The starting design is a 93-residue minibinder that lies along an extended stretch of its target, a peptidase M23 domain-containing protein from Corynebacterium. All structures and binding effects described here come from computation, and none has been measured.

Target sequence: MRKIWLLFIPFLLAWVDPTTGASYATSVLRPYDPPEHNWLPGHRGVDLRLSVGDEVLAAGDGTVAFAGVVAGTPTVSIQHGGIRTTYQPVHAWVKQGDQVGEGEVIGKLGHSFDGYPGLHWGARTGEDNYINPLSLLAPTIRLKPVDVPG

Starting binder sequence: NNNSEEEEEENKILTKEFRYQIDVEPAKKLLRKHGIKARIRRDGKDRILIVKASKRQLKKFLDEIQDYELDNENASILADVLDAYGVPYEVEV

This is the structural model for those sequences.
């Protein structure tokens, strides 16, 4: 009797687009384009379309690691086990140490000072290991027609 | 005659532009493969996808691609196009 496969696969950490709460990205404006070395220019996250003053959501369950201003930019960071996410520019409604749930409002989008519109969303798995935050979302999607009555 | 007005609206050819810094070439190729006129114009780091179509043409396009597996960036561009033309869609993950 080799096995009973009992179970239920444990619920994995769920991730959402921080602008919509969907499990897929909805409007990607600027791509993940990491620098070869940490001191070089690059794009360590993605930019998602969102209007100034719109609500920003936690991309997953976690603990607020930072909420404040970094180099003039309002910033929230959330620790999700081994992954930390960063949200800029965000005027925080949360404080360091707060527990947040996936899809919970963490603040509002602030004004861009660098000319790039939308929400900058970053992800990393340690001090220097950035990842493409889209890799947290569903890897592939299909666009389906909707049955419209009438 | 409300049905005639809806048919006229759905057949109206419109030109719409979509500005990104992500790669728009895969979306353009898929649109063109399925009979939708699409071009790319560069403006510095920006890529402007220019689509010329009717709502009816994009409804047919959606029917033809509904089983394609798309990555997030390509899907987000195509969803923006569908939204701009008022074509309803659902997302399957």
């Amino acid at each position: 009797m080799r096995k009973i496969w009992l179970l239920f696969i444990p619920f994995l950490l769920a991730w959402v687009d921080p602008t919509t709460g969907a499990s897929y990205a909805t409007s990607v404006l600027r791509p993940y384009d990491p620098p070869e070395h940490n001191w070089l220019p690059g794009h360590r996250g993605v930019d998602l379309r969102l209007s100034v003053g719109d609500e920003v959501l936690a991309a997953g369950d976690g603990t607020v690691a930072f909420a404040g201003v970094v180099a003039g930019t309002p910033t929230v960071s959330i620790q999700h086990g081994g992954i930390r996410t960063t949200y800029q520019p965000v005027h925080a409604w949360v404080k360091q140490g707060d527990q947040v749930g996936e899809g919970e409002v963490i603040g509002k989008l602030g004004h861009s000072f660098d000319g790039y519109p939308g929400l900058h969303w970053g992800a990393r798995t340690g001090e220097d290991n950035y990842i493409n935050p889209l890799s947290l979302l569903a890897p592939t999607i299909r666009l389906k027609p909707v049955d419209v009555p009438g | 005659n409300n049905n005639s007005e809806e048919e006229e609206e759905e057949n109206k050819i419109l030109t719409k532009e979509f500005r990104y810094q992500i790669d728009v070439e895969p979306a353009k190729k898929l649109l063109r493969k399925h009979g939708i006129k699409a071009r790319i114009r560069r403006d510095g780091k920006d890529r402007i996808l220019i689509v010329k179509a009717s709502k009816r043409q994009l409804k047919k396009f959606l029917d033809e691609i509904q089983d394609y597996e798309l990555d997030n960036e390509n899907a987000s561009i195509l969803a923006d196009v569908l939204d701009a033309y008022g074509v309803p869609y659902e997302v399957e993950v």

The binder grips the target's Ile141 to Val146 segment from both sides. Its Gln66, Asp67 and Leu70 form hydrogen bonds along one side, while Glu90 and Glu92, in its fourth strand, pair backbone to backbone along the other. Salt bridges link the binder's Asp67, Glu69 and Glu92 to the target's Arg142 and Lys144. The binder's fourth helix and the loop holding Gln21 and Ile22 cover a second patch, the target loop from Tyr24 to Pro31. Each variant alters the binder and is compared with the incumbent, the best design so far.

Variant 1 combines E69V, S76A and E92P, and is predicted to bind far worse. No reliable pose emerges, so only the old contacts offer clues. Valine cannot keep Glu69's salt bridge to target Arg142, and alanine removes the hydroxyl of Ser76, which sits against target Thr26. Proline lacks both Glu92's charge and the backbone NH used in strand pairing. Any of these could contribute.

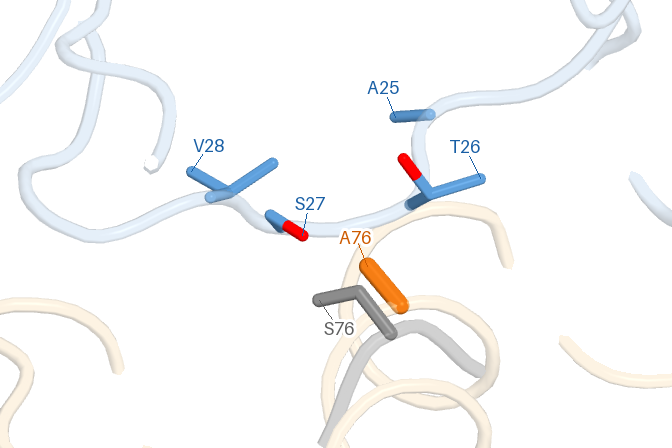
Position 76 in the S76A change, with the old side chain gray, the new one orange, and target residues Ala25 to Val28 blue. Throughout, dashed lines are the polar contacts of just the one model drawn; a bond that most other predictions lack is treated as absent in the text.

Variant 2, E73Y in the fourth helix, is predicted to boost binding. Glu73 touches target Val28, whereas tyrosine reaches Pro31 as well. An aromatic ring probably suits these nonpolar side chains better than a carboxylate does. Nearby, binder Ser76 gains a hydrogen bond to the backbone of target Ser27, while binder Asp80 loses its bond to that residue. This variant becomes the incumbent.

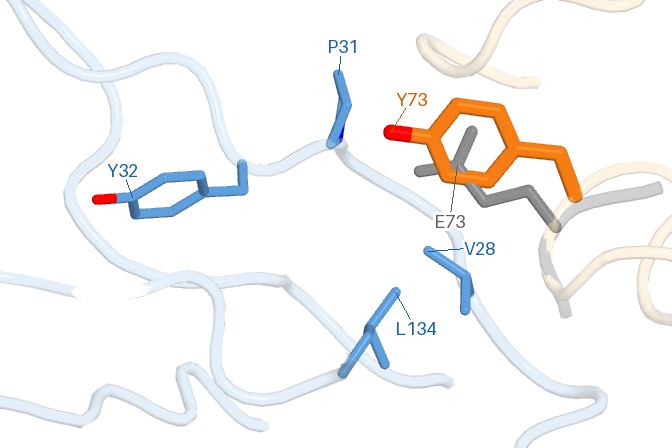
E73Y beside target Val28, Pro31, Tyr32 and Leu134.

With N72Q, variant 3 has stronger predicted binding. In the incumbent, Asn72 rests against target Leu134. Glutamine keeps that contact, adds Pro139, and hydrogen-bonds to the backbone of Leu134 and Ala138. Its extra methylene seems to bring the amide within better reach of the target's main chain. The new incumbent carries both N72Q and E73Y.

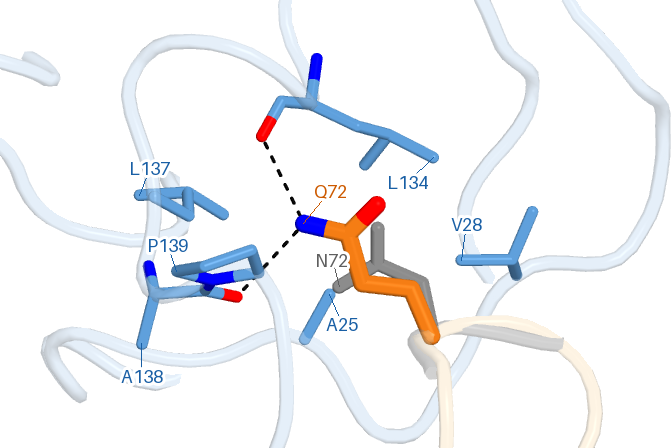
N72Q with target Ala25, Val28, Leu134 and Leu137 to Pro139.

Variant 4 brings L62I, D71E and A79V, and predicted binding is about the same. Isoleucine covers target Leu143, Lys144 and Pro145 just as leucine does, and position 71 stays at the fringe of the interface. Valine at 79 makes firmer contact with target Leu143 than alanine, but the set brings no net benefit and is not kept.

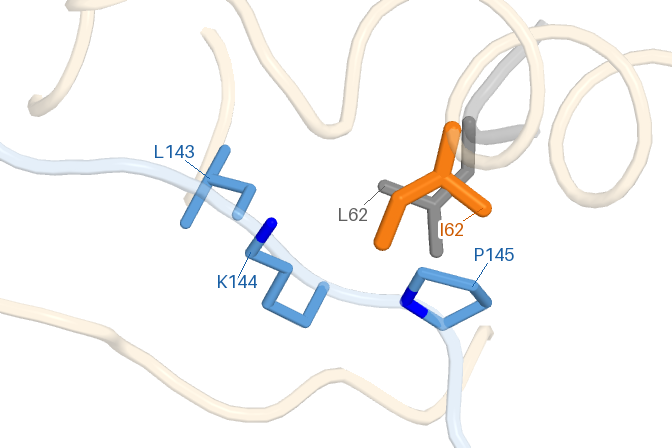
L62I next to target Leu143, Lys144 and Pro145.

E69N, the only change in variant 5, is predicted to diminish binding sharply. From its loop, Glu69 lies against target Thr140 and Arg142 and forms a salt bridge with the arginine. The shorter, neutral asparagine offers just a hydrogen bond to Arg142, and binder Asp67 loses its backbone bond to the same residue. Charge and reach both appear to matter here.

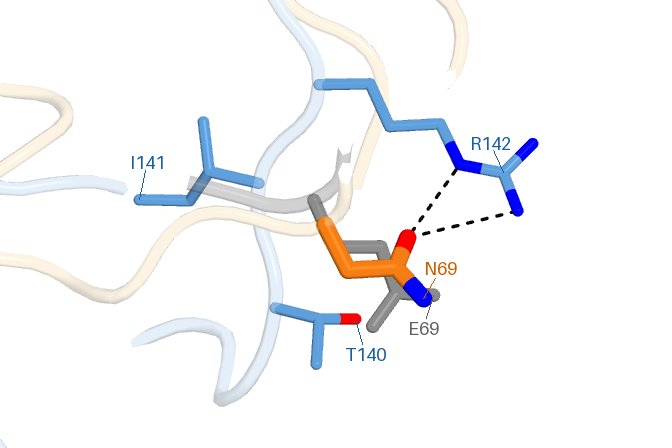
E69N with target Thr140, Ile141 and Arg142.

Variant 6, L82Y in the fourth helix, is far inferior by the score. Leucine only grazes target Leu143, while tyrosine presses against it. Further along the helix, however, binder Gln72 loses its bond to target Leu134 and its contact with Pro139, and binder Ser76 loses its bond to target Ser27. Other contacts form, but the ring may be unsettling the helix in this setting.

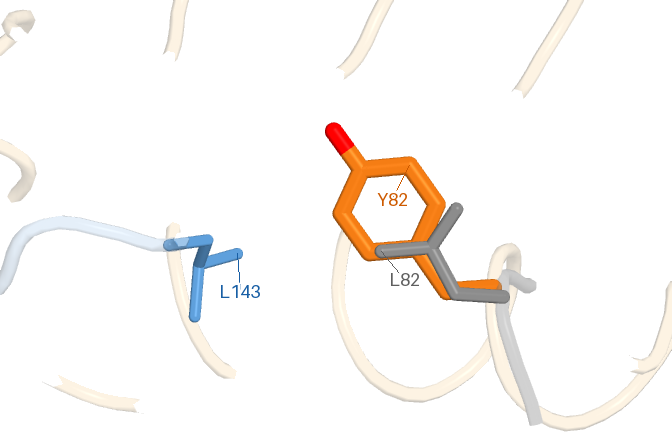
L82Y near target Leu143.

Variant 7 makes the change D80N and is predicted to bind worse. Asp80, also in the fourth helix, forms a salt bridge with target Arg49, which asparagine hardly reaches. Since the two side chains are nearly the same size, the missing charge is the likely cause.

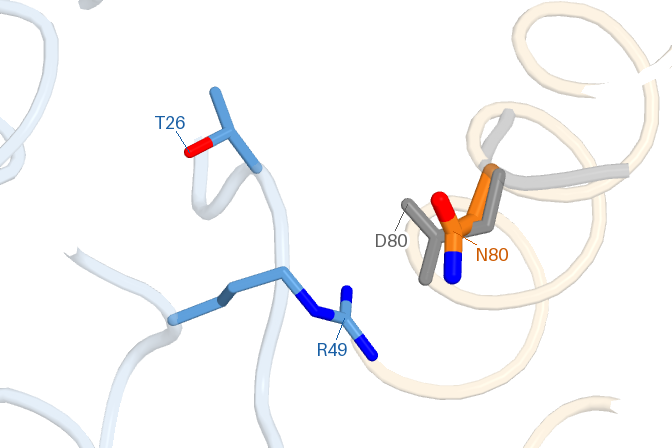
D80N with target Thr26 and Arg49.

Together, D63E, Y68E and L70F leave predicted binding essentially unchanged in variant 8. Positions 63 and 68 are marginal to the interface before and after. Phenylalanine at 70 loses leucine's contact with target Leu143 but preserves the backbone hydrogen bond to Ile141, which may be this position's main contribution. The incumbent stands.

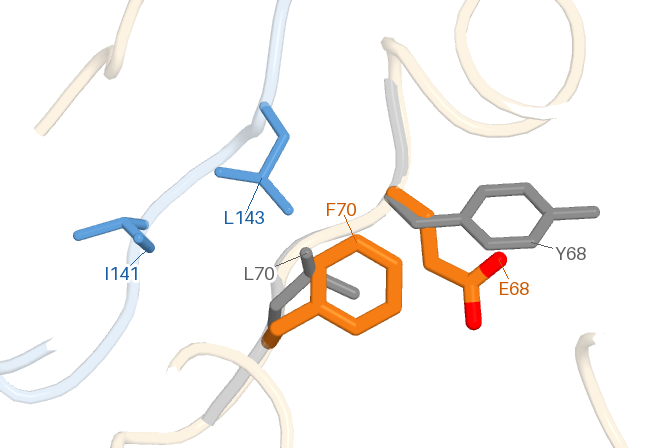
L70F and Y68E, shown with target Ile141 and Leu143.

Variant 9 carries E90W, and its predicted binding is much weaker. Tryptophan retains this strand position's backbone pairing with target Lys144 and its contact with Val146, and even adds packing against Lys144 and a bond to the Pro145 backbone. Elsewhere, binder Val91 leaves target Ile141 and binder Gln72 shifts its partners. The local contacts do not explain so large a drop, a reminder that touching more of the target need not help.

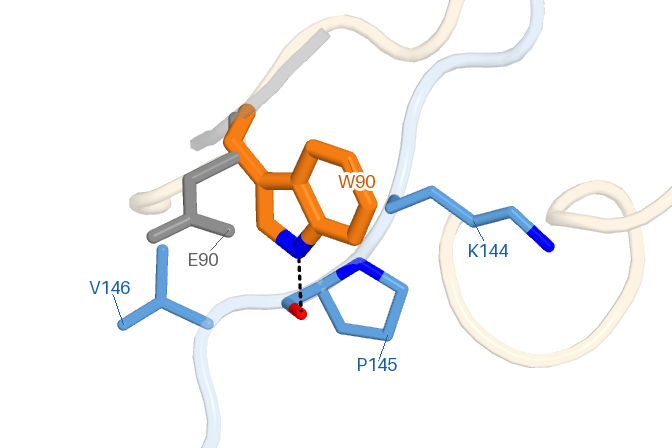
E90W alongside target Lys144, Pro145 and Val146.

For variant 10, E5A, the score shows no real difference. The position lies in the first helix, where neither side chain makes lasting contact with the target. The change is not adopted.

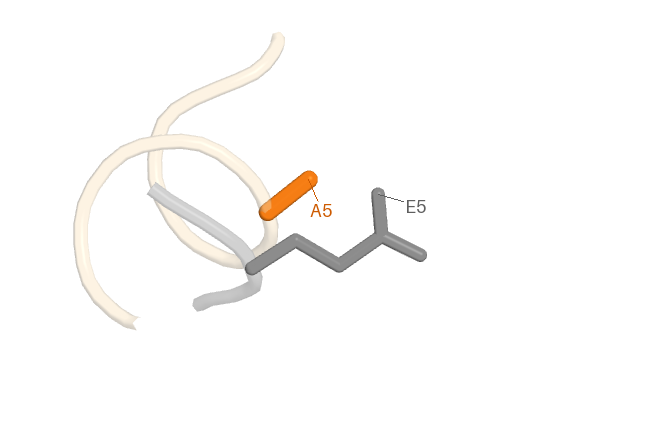
E5A, with no target residue close enough to draw.

Variant 11 joins Y20Q, A79M and L82Y, and is superior by the score. Ala79 only brushes target Thr26 and Leu143, but the long, flexible methionine meets Tyr24, Thr26, Ile141 and Leu143, bridging the two target patches. Glutamine at 20 keeps tyrosine's contact with target Leu29, and Tyr82 now has no steady target contact. Methionine filling a largely nonpolar space is an appealing explanation, though no variant isolates it. L82Y, so costly alone, evidently depends on its surroundings. All three changes pass into the new incumbent.

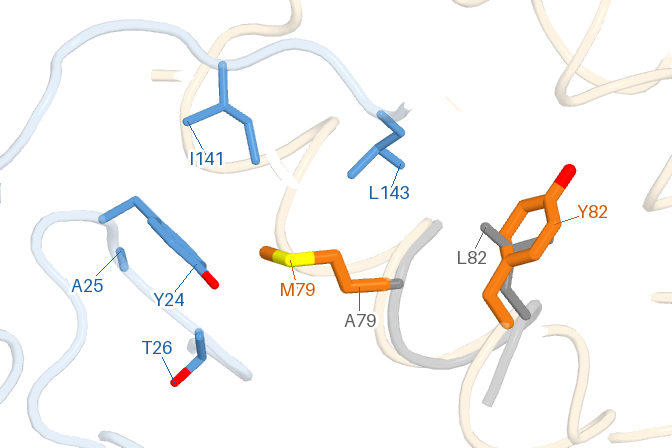
A79M and L82Y with target Tyr24, Ala25, Thr26, Ile141 and Leu143.

In variant 12, E69H is predicted to diminish binding greatly. Histidine still lies against target Thr140 and Arg142 and hydrogen-bonds to the threonine, but the salt bridge is gone. The pose shifts, and binder Gln20 and Gln21 lose their hold on target Leu29. Although binder Asp67 now pairs with Arg142, that does not seem to replace a negative charge at 69, whose loss is common to the valine, asparagine and histidine variants.

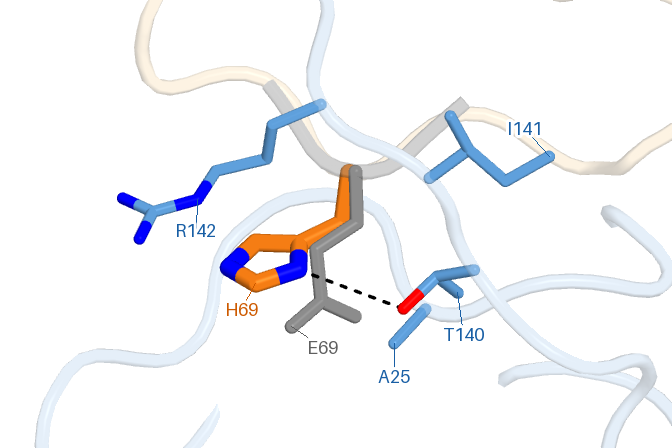
E69H, with the old binder laid onto the new pose, beside target Ala25, Thr140, Ile141 and Arg142.

Variant 13, Y68F, is predicted to bind about as well as the incumbent, which stays. Either ring at this loop position only skims target Ile141 and Arg142, so the hydroxyl appears dispensable.

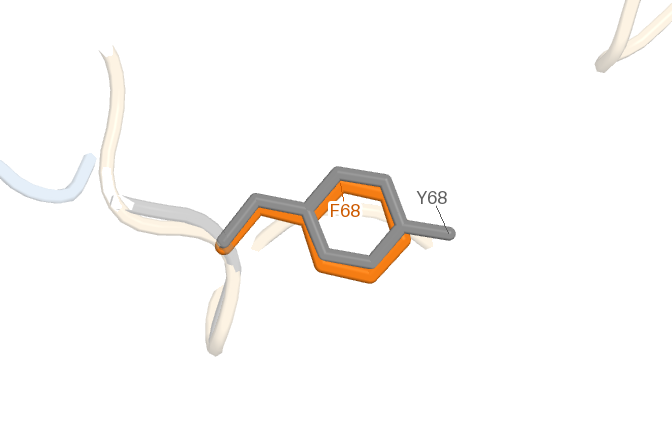
Y68F, shown without target residues because none is near enough.

R19F, in variant 14, makes little difference to predicted binding. Arginine and phenylalanine alike have only glancing contact with target Leu29 and Arg49 from the first strand. The position is probably too peripheral for charge or aromaticity to count, and Arg19 is retained.

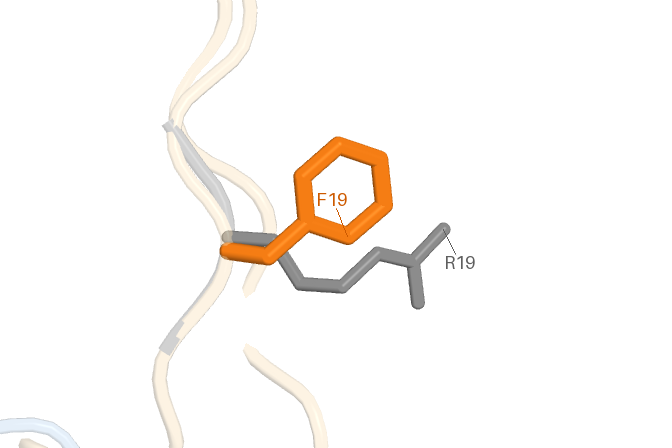
R19F, with no target residue within drawing range.

Variant 15 restores three starting residues through Q20Y, Q72N and Y73E, and is inferior by the score. Position 20 touches target Leu29 either way. Asn72 keeps a bond to the backbone of target Ala138 and meets Ala25, but gives up the bond to Leu134 and the contact with Pro139. Glu73 loses tyrosine's firm contact with target Pro31. The drop cannot be divided among the changes, but it agrees with the separate gains from N72Q and E73Y.

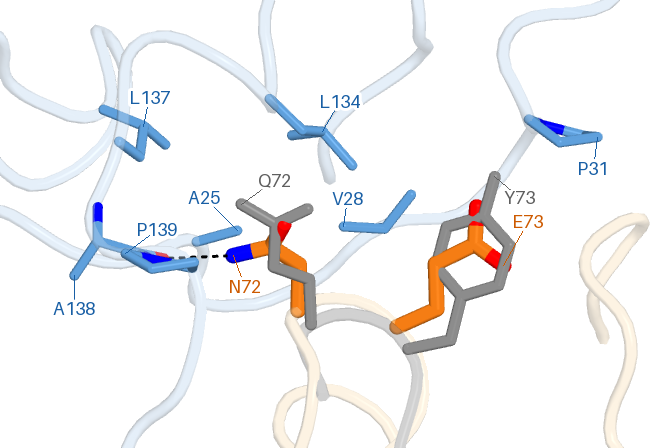
Q72N and Y73E among target Ala25, Val28, Pro31, Leu134 and Leu137 to Pro139.

With E92Y, variant 16 is level with the incumbent by the score and does not replace it. Tyrosine gives up the salt bridges to target Arg142 and Lys144 while keeping the backbone pairing with Arg142 and the packing against Lys144. These salt bridges thus look much less important than the one from binder Glu69.

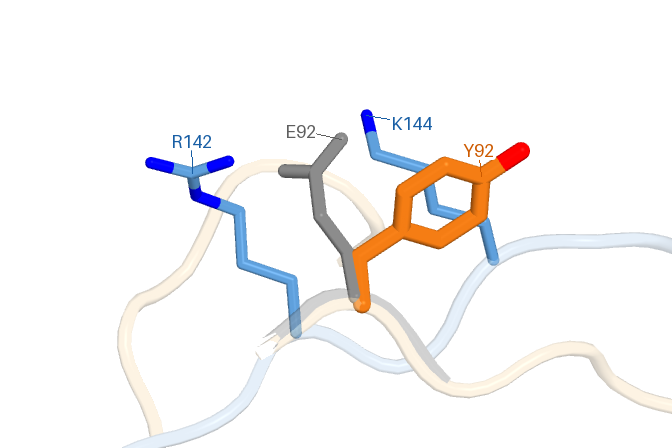
E92Y next to target Arg142 and Lys144.

Variant 17 combines D71L, S76N and E92Q, and predicted binding is far weaker, with no dependable pose to inspect. Asp71 is peripheral, and the tyrosine result suggests that position 92 can spare its charge. Ser76, however, sits against target Val28 and hydrogen-bonds to the backbone of Ser27 and Val28, where asparagine might be too large. That remains a suspicion, since position 76 is never changed alone.

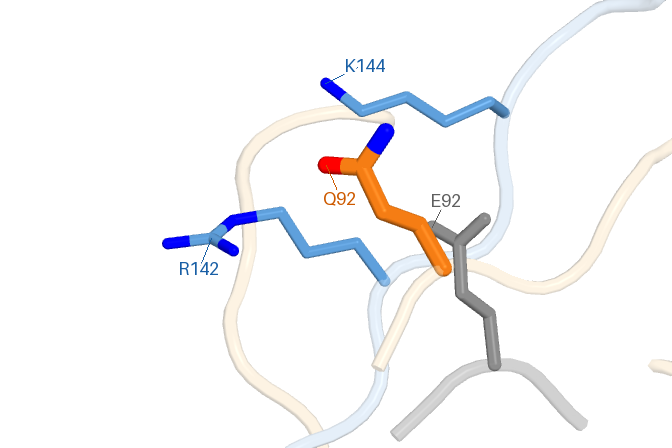
E92Q with target Arg142 and Lys144.

The best design overall is variant 11, which carries Y20Q, N72Q, E73Y, A79M and L82Y. It is predicted to bind far better than the starting design, and its interface is modelled with confidence.

Final binder sequence: NNNSEEEEEENKILTKEFRQQIDVEPAKKLLRKHGIKARIRRDGKDRILIVKASKRQLKKFLDEIQDYELDQYNASILMDVYDAYGVPYEVEV

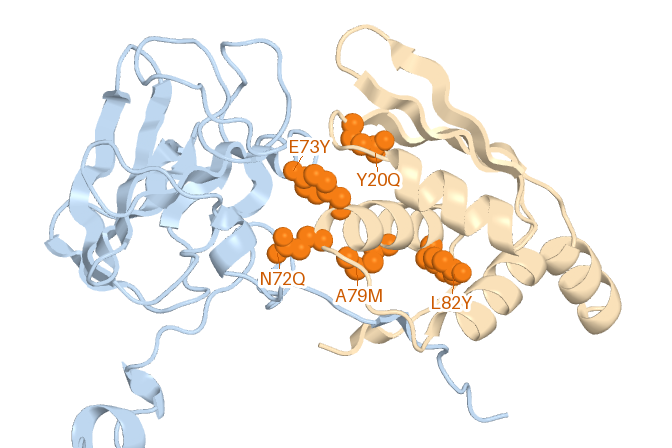
The whole final complex, with the target pale blue, the binder pale orange, and side chains that differ from the start as orange spheres.

Against this target, the predictions favor a binder that flanks the Ile141 to Lys144 backbone with hydrogen bonds, notably from binder positions 70, 90 and 92, while position 21 pairs with target Leu29. They favor glutamate at 69 for target Arg142 and aspartate at 80 for target Arg49. In the fourth helix, they prefer glutamine at 72 to reach the backbone of target Leu134 and Ala138, and tyrosine at 73 to cover target Pro31. With less certainty, they support a small serine at 76 and methionine at 79, between target Tyr24 and Leu143.

Binder positions 5, 19 and 68 tolerate the changes tried, and 92 accepts tyrosine. The predictions argue against removing the charge at 69 or 80, placing tryptophan at 90, or introducing tyrosine at 82 without its companion changes. Proline at 92 is also best avoided, on chemical grounds, since that position pairs through its backbone.